Client: The target is the Cyanovirin-N domain-containing protein from Scleroderma citrinum Foug A.

Target sequence: MYLFGSLILAAISTCSAANELNHFAYSCDSSTLSGTVLISNCQREDGLYVSSSIDLVDCLVNTNGILAYCQNGNYGPTCSGYSLSGTVLSCTCLDFQQAGQSTSIDLNCCVTNTDGTLTC

Starting minibinder: QSKREILEEILKMLDELIKEAKDPDLREELELLKQATERVLKKAEEEGSDSPIEANFNFIVANVKILAAQQ

Predicted complex (target, then binder):
Amino acid sequence: MYLFGSLILAAISTCSAANELNHFAYSCDSSTLSGTVLISNCQREDGLYVSSSIDLVDCLVNTNGILAYCQNGNYGPTCSGYSLSGTVLSCTCLDFQQAGQSTSIDLNCCVTNTDGTLTC
Amino acid sequence: QSKREILEEILKMLDELIKEAKDPDLREELELLKQATERVLKKAEEEGSDSPIEANFNFIVANVKILAAQQ
């Protein structure tokens, strides 16, 4: 068993399957996409709405042509053709064979509104 | 250690993962990821720049972690 390789994997940032704990759309509306940046009007705890944004490269990864939740996954360089319909991001992502795969992910899986600030 | 050197180590790790994989579908995905990693390193050498490595680094690293966890 080659233990050196396991240590390198352990030092690299964590990726995991999408978690349904984050539902920004319950308190944000009017979401738009500028490149990889999600922009939305989000309600603060005091009830006022503010414009908030988050760069989704901090939230998503390309897993063999399929978008998935992964902090700092930097999906942008291997994906293109972004569109947003409601809270669903769609795009084309390259798989391991460099073939373009159509993929989508509901950003409610992954993005949270905390007092008017979008995080993942 | 540079991102190029990390990808070279990932190729060695992929060889071990392929050898140990019992699921033929997982083994095929690992072989494809190895080929993708080799292609990135070859393209960087041909271009004389690290741009292909920078663009594909997170993609390769994340997928190695995901597939390794399935062993």

Consultant: Every structure and outcome here is a model's prediction, not a measurement.

Client: Is the E16D design predicted to strengthen or weaken binding?

Consultant: Neither; predicted binding stays about the same. Binder Glu16, in helix 1, rests against target Tyr2, which the shorter aspartate only grazes, so that contact seems to matter little. The starting design remains the running best.

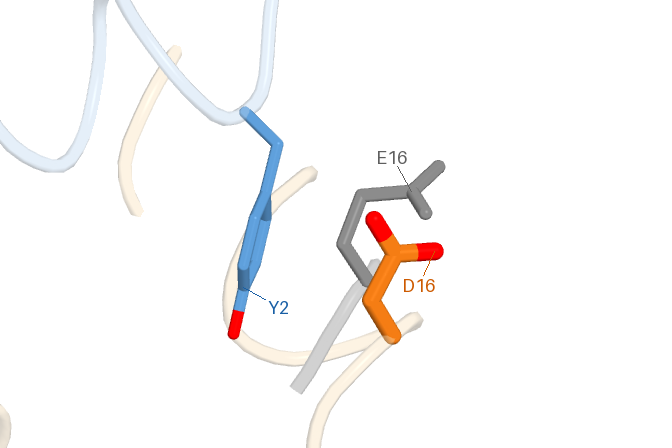
E16D beside target Tyr2, with the old side chain gray, the new one orange and target residues blue. In every panel, a dashed line is a polar contact in that particular model; the text counts only contacts that most of the models share.

Client: What does F59L do to target engagement?

Consultant: Engagement is predicted to be far weaker. Binder Phe59, in helix 3, nestles against target Asn62, Thr78 and Phe96. With leucine, no reliable binding arrangement emerges, perhaps because a shorter, branched side chain cannot span that site.

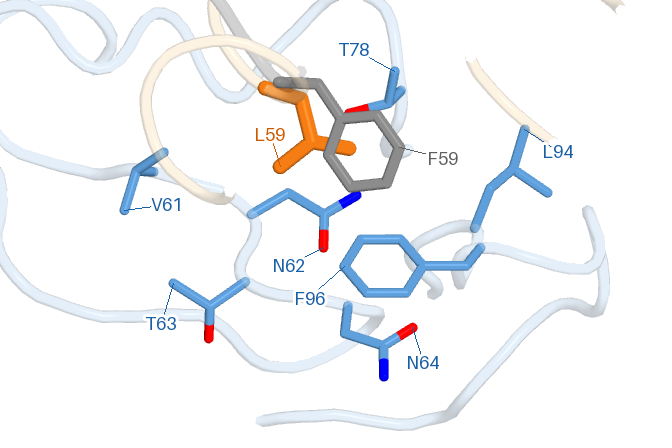
F59L, overlaid on the earlier pose, near target Asn62, Thr78 and Phe96.

Client: Does M13L/L32V/F59V sacrifice binding strength?

Consultant: Yes, predicted strength falls sharply. Originally, binder Met13 meets target Gly5 and Leu9, and binder Leu32 meets target Phe96 and Gln97. The new contacts are uncertain. Shortening position 59 may contribute, but its share is unknown.

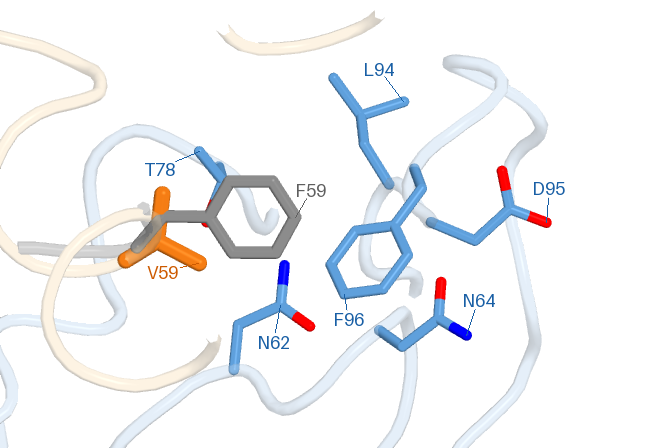
F59V, overlaid on the earlier pose, near target Asn62, Thr78 and Phe96.

Client: With E20Y/V61F/N63R, is binding increased, decreased or unchanged?

Consultant: Greatly decreased, in the prediction. Binder Glu20 has no lasting contact, Val61 touches target Ile12, and binder Asn63 hydrogen-bonds to the backbone of target Asn62. Bulkier replacements may crowd the interface, though there is no dependable pose to confirm it.

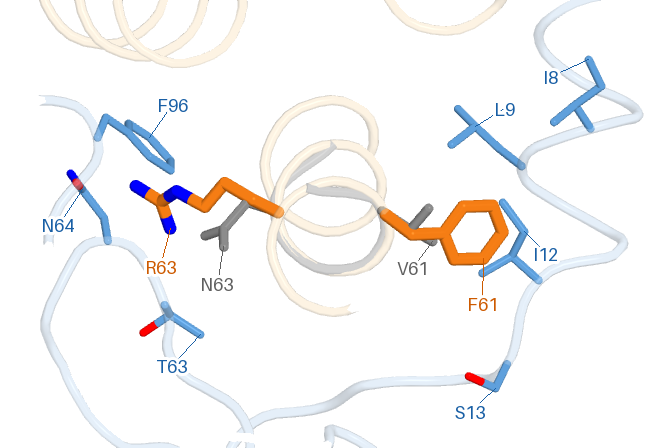
V61F/N63R, overlaid on the earlier pose, near target Ile12, Thr63 and Phe96.

Client: Should L33A/A55Q/F59M strengthen or weaken binding?

Consultant: It is predicted to weaken it greatly. Binder Leu33 and Phe59 both lean on target Phe96, while binder Ala55 skims target Pro77 and Thr78. The variant cannot be placed reliably, and no single substitution can take the blame.

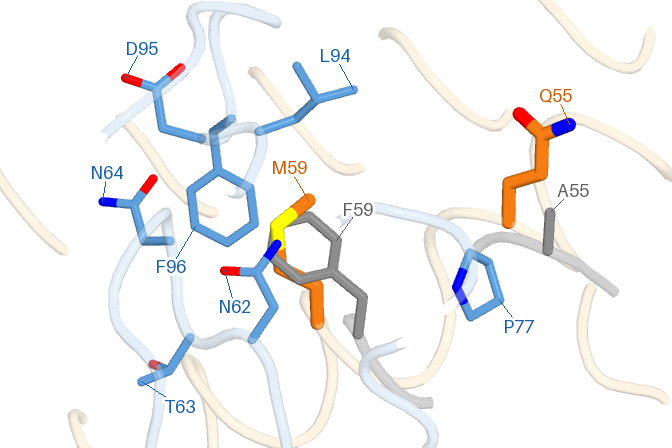
A55Q/F59M near target Asn62, Pro77 and Phe96.

Client: Predict the consequence of E9F/A62F/N63S for engagement.

Consultant: Probably weaker engagement. Binder Glu9 has no steady partner, and Ala62 lies just within reach of target Cys15 and Val61. Phenylalanine may not fit there, or serine may miss binder Asn63's hydrogen bond, but the new pose is uncertain.

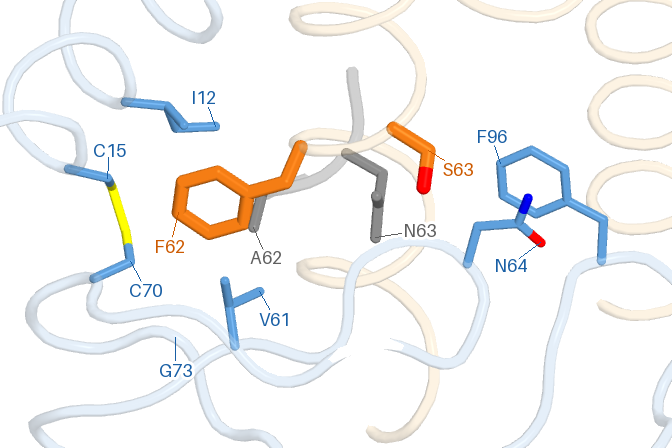
A62F/N63S near target Cys15, Val61 and Phe96.

Client: Does E29S/L33Y/F59A cost binding strength?

Consultant: Yes, the predicted loss is large. All three original side chains border target Phe96, binder Glu29 only faintly. Remodelling the ring's surroundings could explain why no convincing complex emerges.

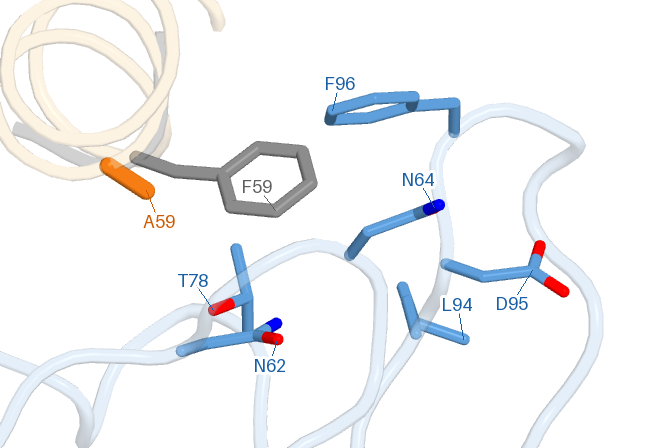
F59A, overlaid on the earlier pose, near target Thr78, Leu94 and Phe96.

Client: How would you classify the effect of N58D on binding?

Consultant: Predicted binding is greatly increased, making this the running best. Binder Asn58, in helix 3, hydrogen-bonds to the backbone of target Asn72. Aspartate bonds to target Asn74 instead, plausibly because its carboxylate is a good acceptor. Elsewhere, binder Glu29 gains a hydrogen bond to target Asn64 and binder Met13 reaches target Phe4, while the contact with target Tyr2 disappears.

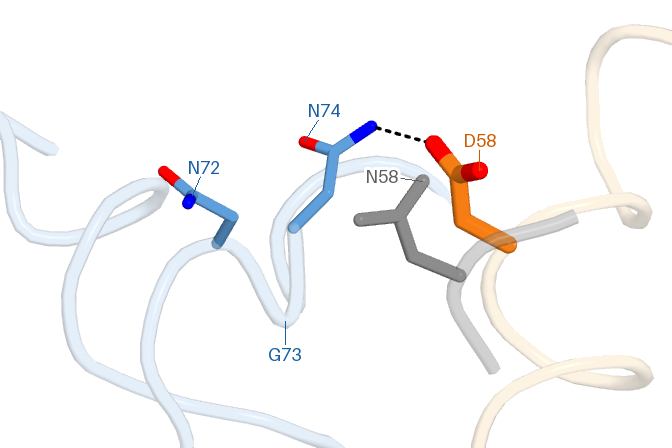
N58D beside target Asn72, Gly73 and Asn74.

Client: With Asp58 carried forward, does L32F/R39Y/L67K strengthen or weaken binding?

Consultant: It is predicted to weaken it severely. Binder Phe32 keeps target Phe96 but loses Gln97, and binder Tyr39 gives up arginine's hydrogen bond to the target's Phe96 backbone. Binder Lys67 trades that ring for a bond to target Thr63. The binder shifts and loses its Asp58 hydrogen bond, so several causes are possible.

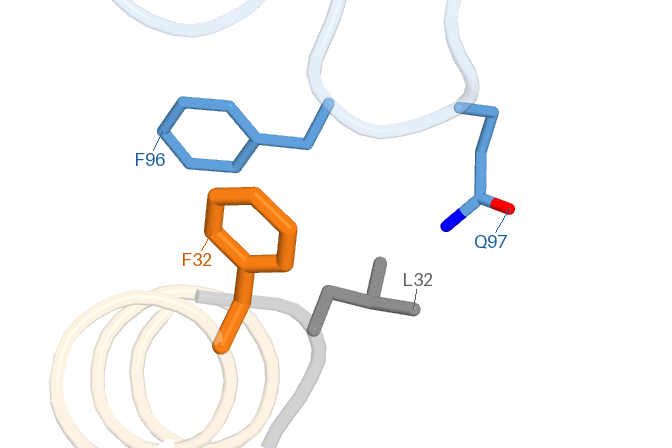
L32F beside target Phe96 and Gln97.

Client: What is the predicted consequence of F59T?

Consultant: Probably much weaker engagement. Threonine hydrogen-bonds to the backbone of target Gly73 and Asn74, and the binder moves. Those polar bonds apparently cannot replace phenylalanine's packing against target Asn62, Thr78 and Phe96.

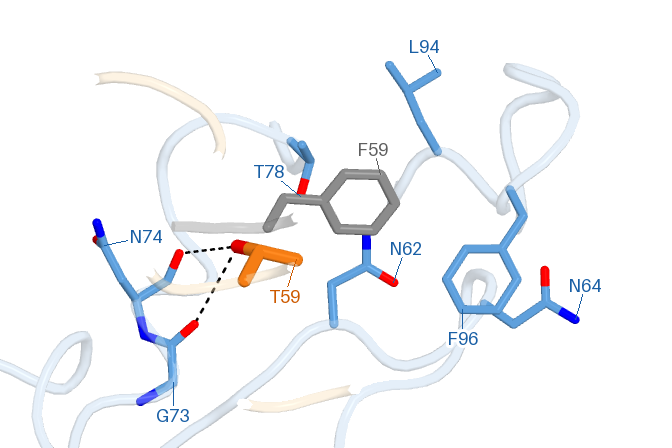
F59T near target Gly73, Asn74, Thr78 and Phe96.

Client: Does A55K sacrifice strength?

Consultant: No, predicted strength is roughly preserved. In helix 3, lysine's long chain lies against target Pro77, which alanine only brushes, and binder Glu16 and Leu17 pick up target Tyr2. The extra contact brings no clear benefit, so Ala55 stays.

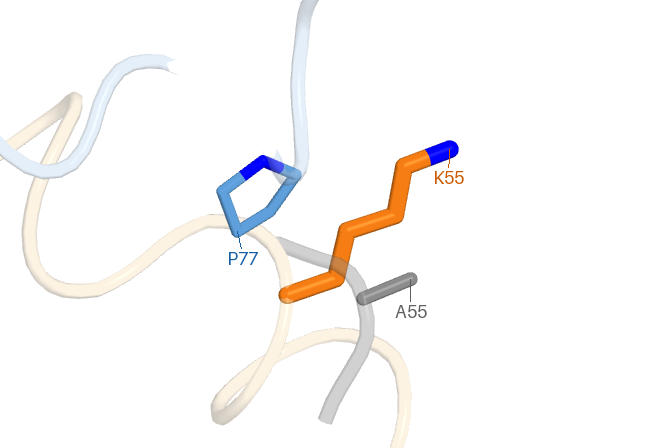
A55K beside target Pro77.

Client: Is binding increased, decreased or unchanged by F59M alone?

Consultant: Increased, by prediction, and Met59 joins Asp58 in the running best. Methionine only skims target Asn62, Gly73, Thr78 and Phe96. Binder Glu29 gains contact with that ring, binder Leu67 loses it, and binder Asn63 loses a bond to the backbone of target Asn64. These contacts do not explain the gain, though a flexible, unbranched chain may settle more easily.

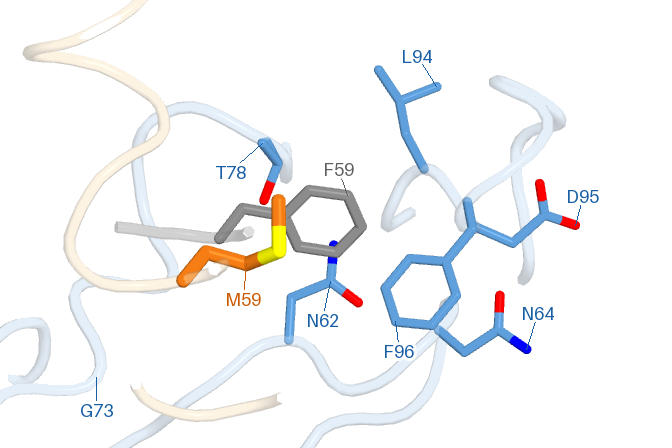
F59M near target Asn62, Gly73, Thr78 and Phe96.

Client: On that background, does A55K strengthen or weaken binding?

Consultant: It is predicted to weaken it. Lysine again turns a faint touch on target Pro77 into firmer packing, so the contacts leave the loss unexplained. Its effect seems to depend on binder position 59, one helical turn away.

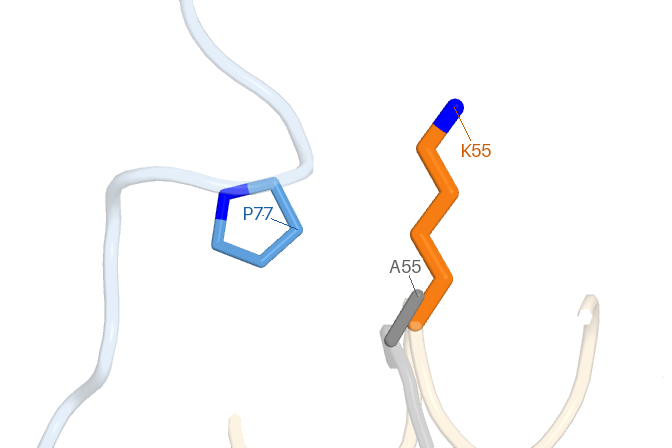
A55K beside target Pro77.

Client: What do you expect from N56Y?

Consultant: Probably far weaker engagement. Tyrosine presses on target Thr78, which binder Asn56 hardly reaches. However, binder Glu29 loses target Phe96, and binder Asn63 loses target Thr63. In this setting, accommodating the ring may cost more than it gains.

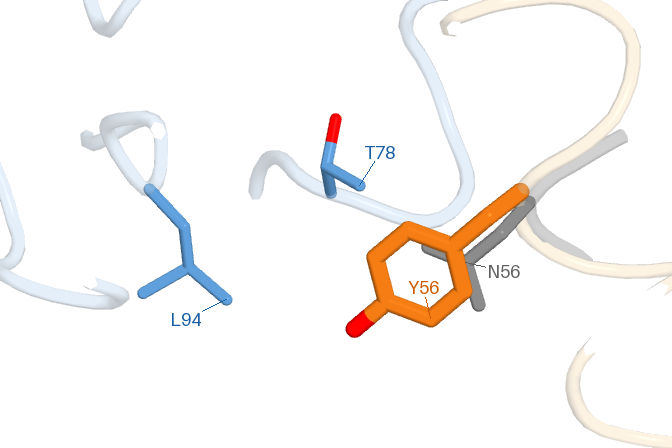
N56Y beside target Thr78 and Leu94.

Client: Does M13I give up any strength?

Consultant: No, computed strength is about the same. Binder Met13 touches target Gly5, while isoleucine makes no lasting contact, suggesting that this helix 1 contact is dispensable. The running best keeps methionine.

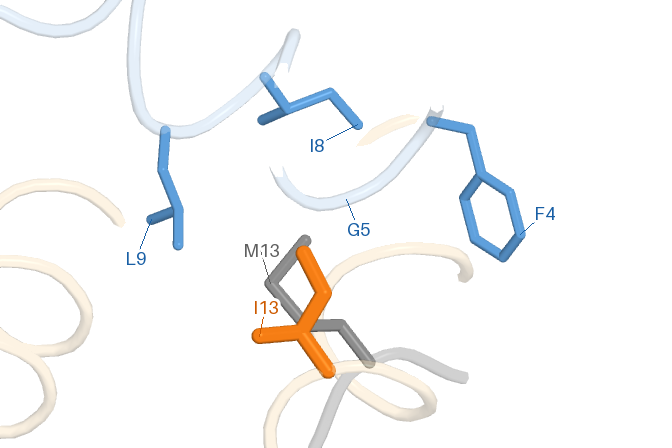
M13I near target Phe4, Gly5, Ile8 and Leu9.

Client: Classify the effect of K43Q/A55K/N56Y on binding.

Consultant: Predicted binding is increased, and all three enter the running best. In helix 2, binder Gln43 hydrogen-bonds to target Gln98, whereas lysine had no steady partner. Binder Lys55 lies on target Pro77, and binder Tyr56 spreads over target Thr78, Leu94 and Gln98. Binder Met59 packs more closely, while Leu32 loosens.

A55K and N56Y each hurt this same background alone, so the substitutions appear to cooperate. Gln43 may position target Gln98 against the tyrosine, but no design isolates K43Q.

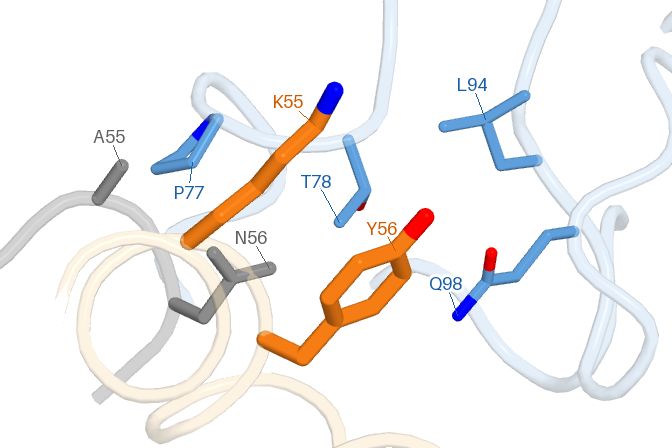
A55K/N56Y near target Pro77, Thr78, Leu94 and Gln98.

Client: Is S51A expected to strengthen or weaken binding?

Consultant: Neither; predicted binding hardly moves. Neither serine nor alanine at this helix 3 position holds a target contact, and Ser51 stays.

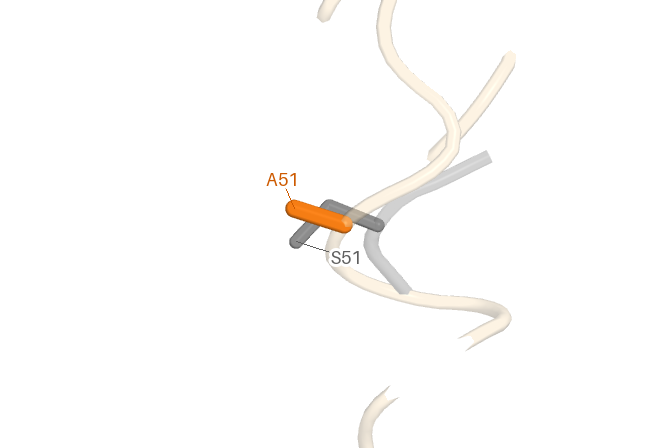
S51A, with no target residue close enough to draw.

Client: Predict how E9A/L32F/M59T affects engagement.

Consultant: Engagement is probably much weaker. Binder Ala9 loses glutamate's contact with target Phe4, and binder Phe32, like leucine, only grazes the target. Binder Thr59 lets go of target Phe96 and loosens on Asn62 and Thr78 as the pose moves. That echoes F59T, although the other substitutions may contribute.

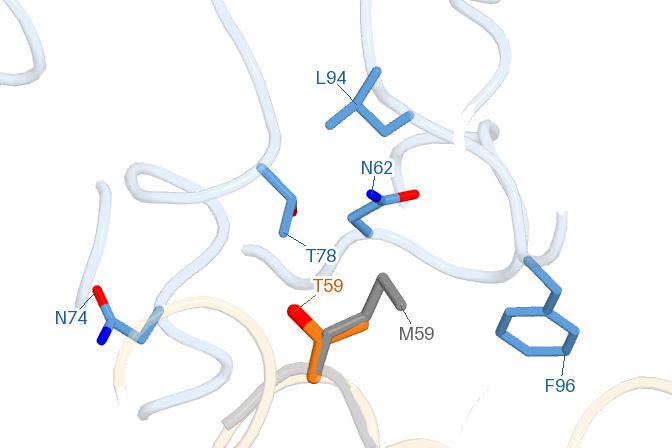
M59T near target Asn62, Asn74, Thr78 and Phe96.

Client: Does R39W/M59F/A62P sacrifice binding strength?

Consultant: No, predicted strength is about preserved. Binder Trp39 keeps target Gln98 but lacks arginine's backbone bond. Binder Phe59 adds target Leu94 and Asp95 to methionine's contacts, and binder Pro62 sits closer to target Val61 than alanine does. Meanwhile, binder Gln43 and Tyr56 release target Gln98. Gains and losses seem to cancel, and the running best stands.

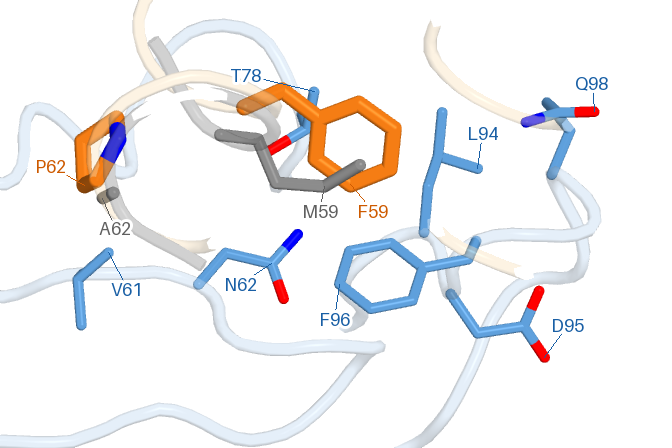
M59F/A62P near target Val61, Leu94, Asp95 and Phe96.

Client: Which design is best overall?

Consultant: The one carrying K43Q/A55K/N56Y/N58D/F59M. It is predicted to bind far better than the start, with a confidently modelled interface.

Final sequence: QSKREILEEILKMLDELIKEAKDPDLREELELLKQATERVLKQAEEEGSDSPIEKYFDMIVANVKILAAQQ

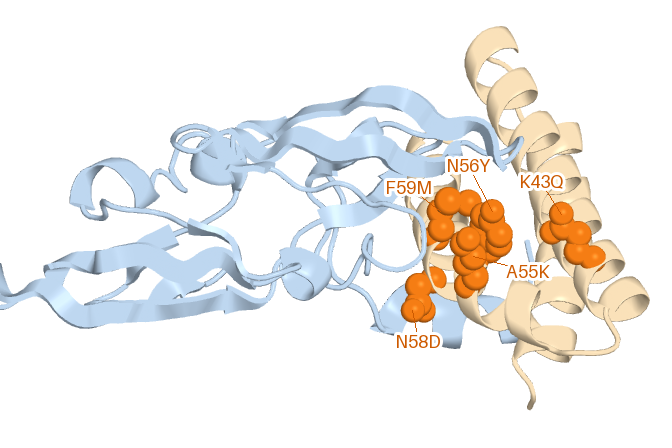
The final complex, with the target pale blue, the binder pale orange and side chains that differ from the start as orange spheres.

Client: What does this target want from a binder?

Consultant: The predictions favor helices 2 and 3 enclosing target Phe96 with binder Leu33, Ala36, Met59 and Asn63. Position 59 suits a long or large hydrophobic side chain, methionine or phenylalanine. The clearest single gain is aspartate at 58, accepting a hydrogen bond from target Asn74. Binder Arg39 and Asn63 bond to the target's backbone, and binder Gln43, Lys55 and Tyr56 are favored as a set, covering target Pro77, Thr78, Leu94 and Gln98. Helix 1 tolerates conservative changes at 13 and 16.

The predictions argue against short or branched aliphatic side chains or threonine at 59, and against adding Lys55 or Tyr56 alone. Replacing Leu33 or Asn63 also looks risky, though that evidence comes only from combined substitutions.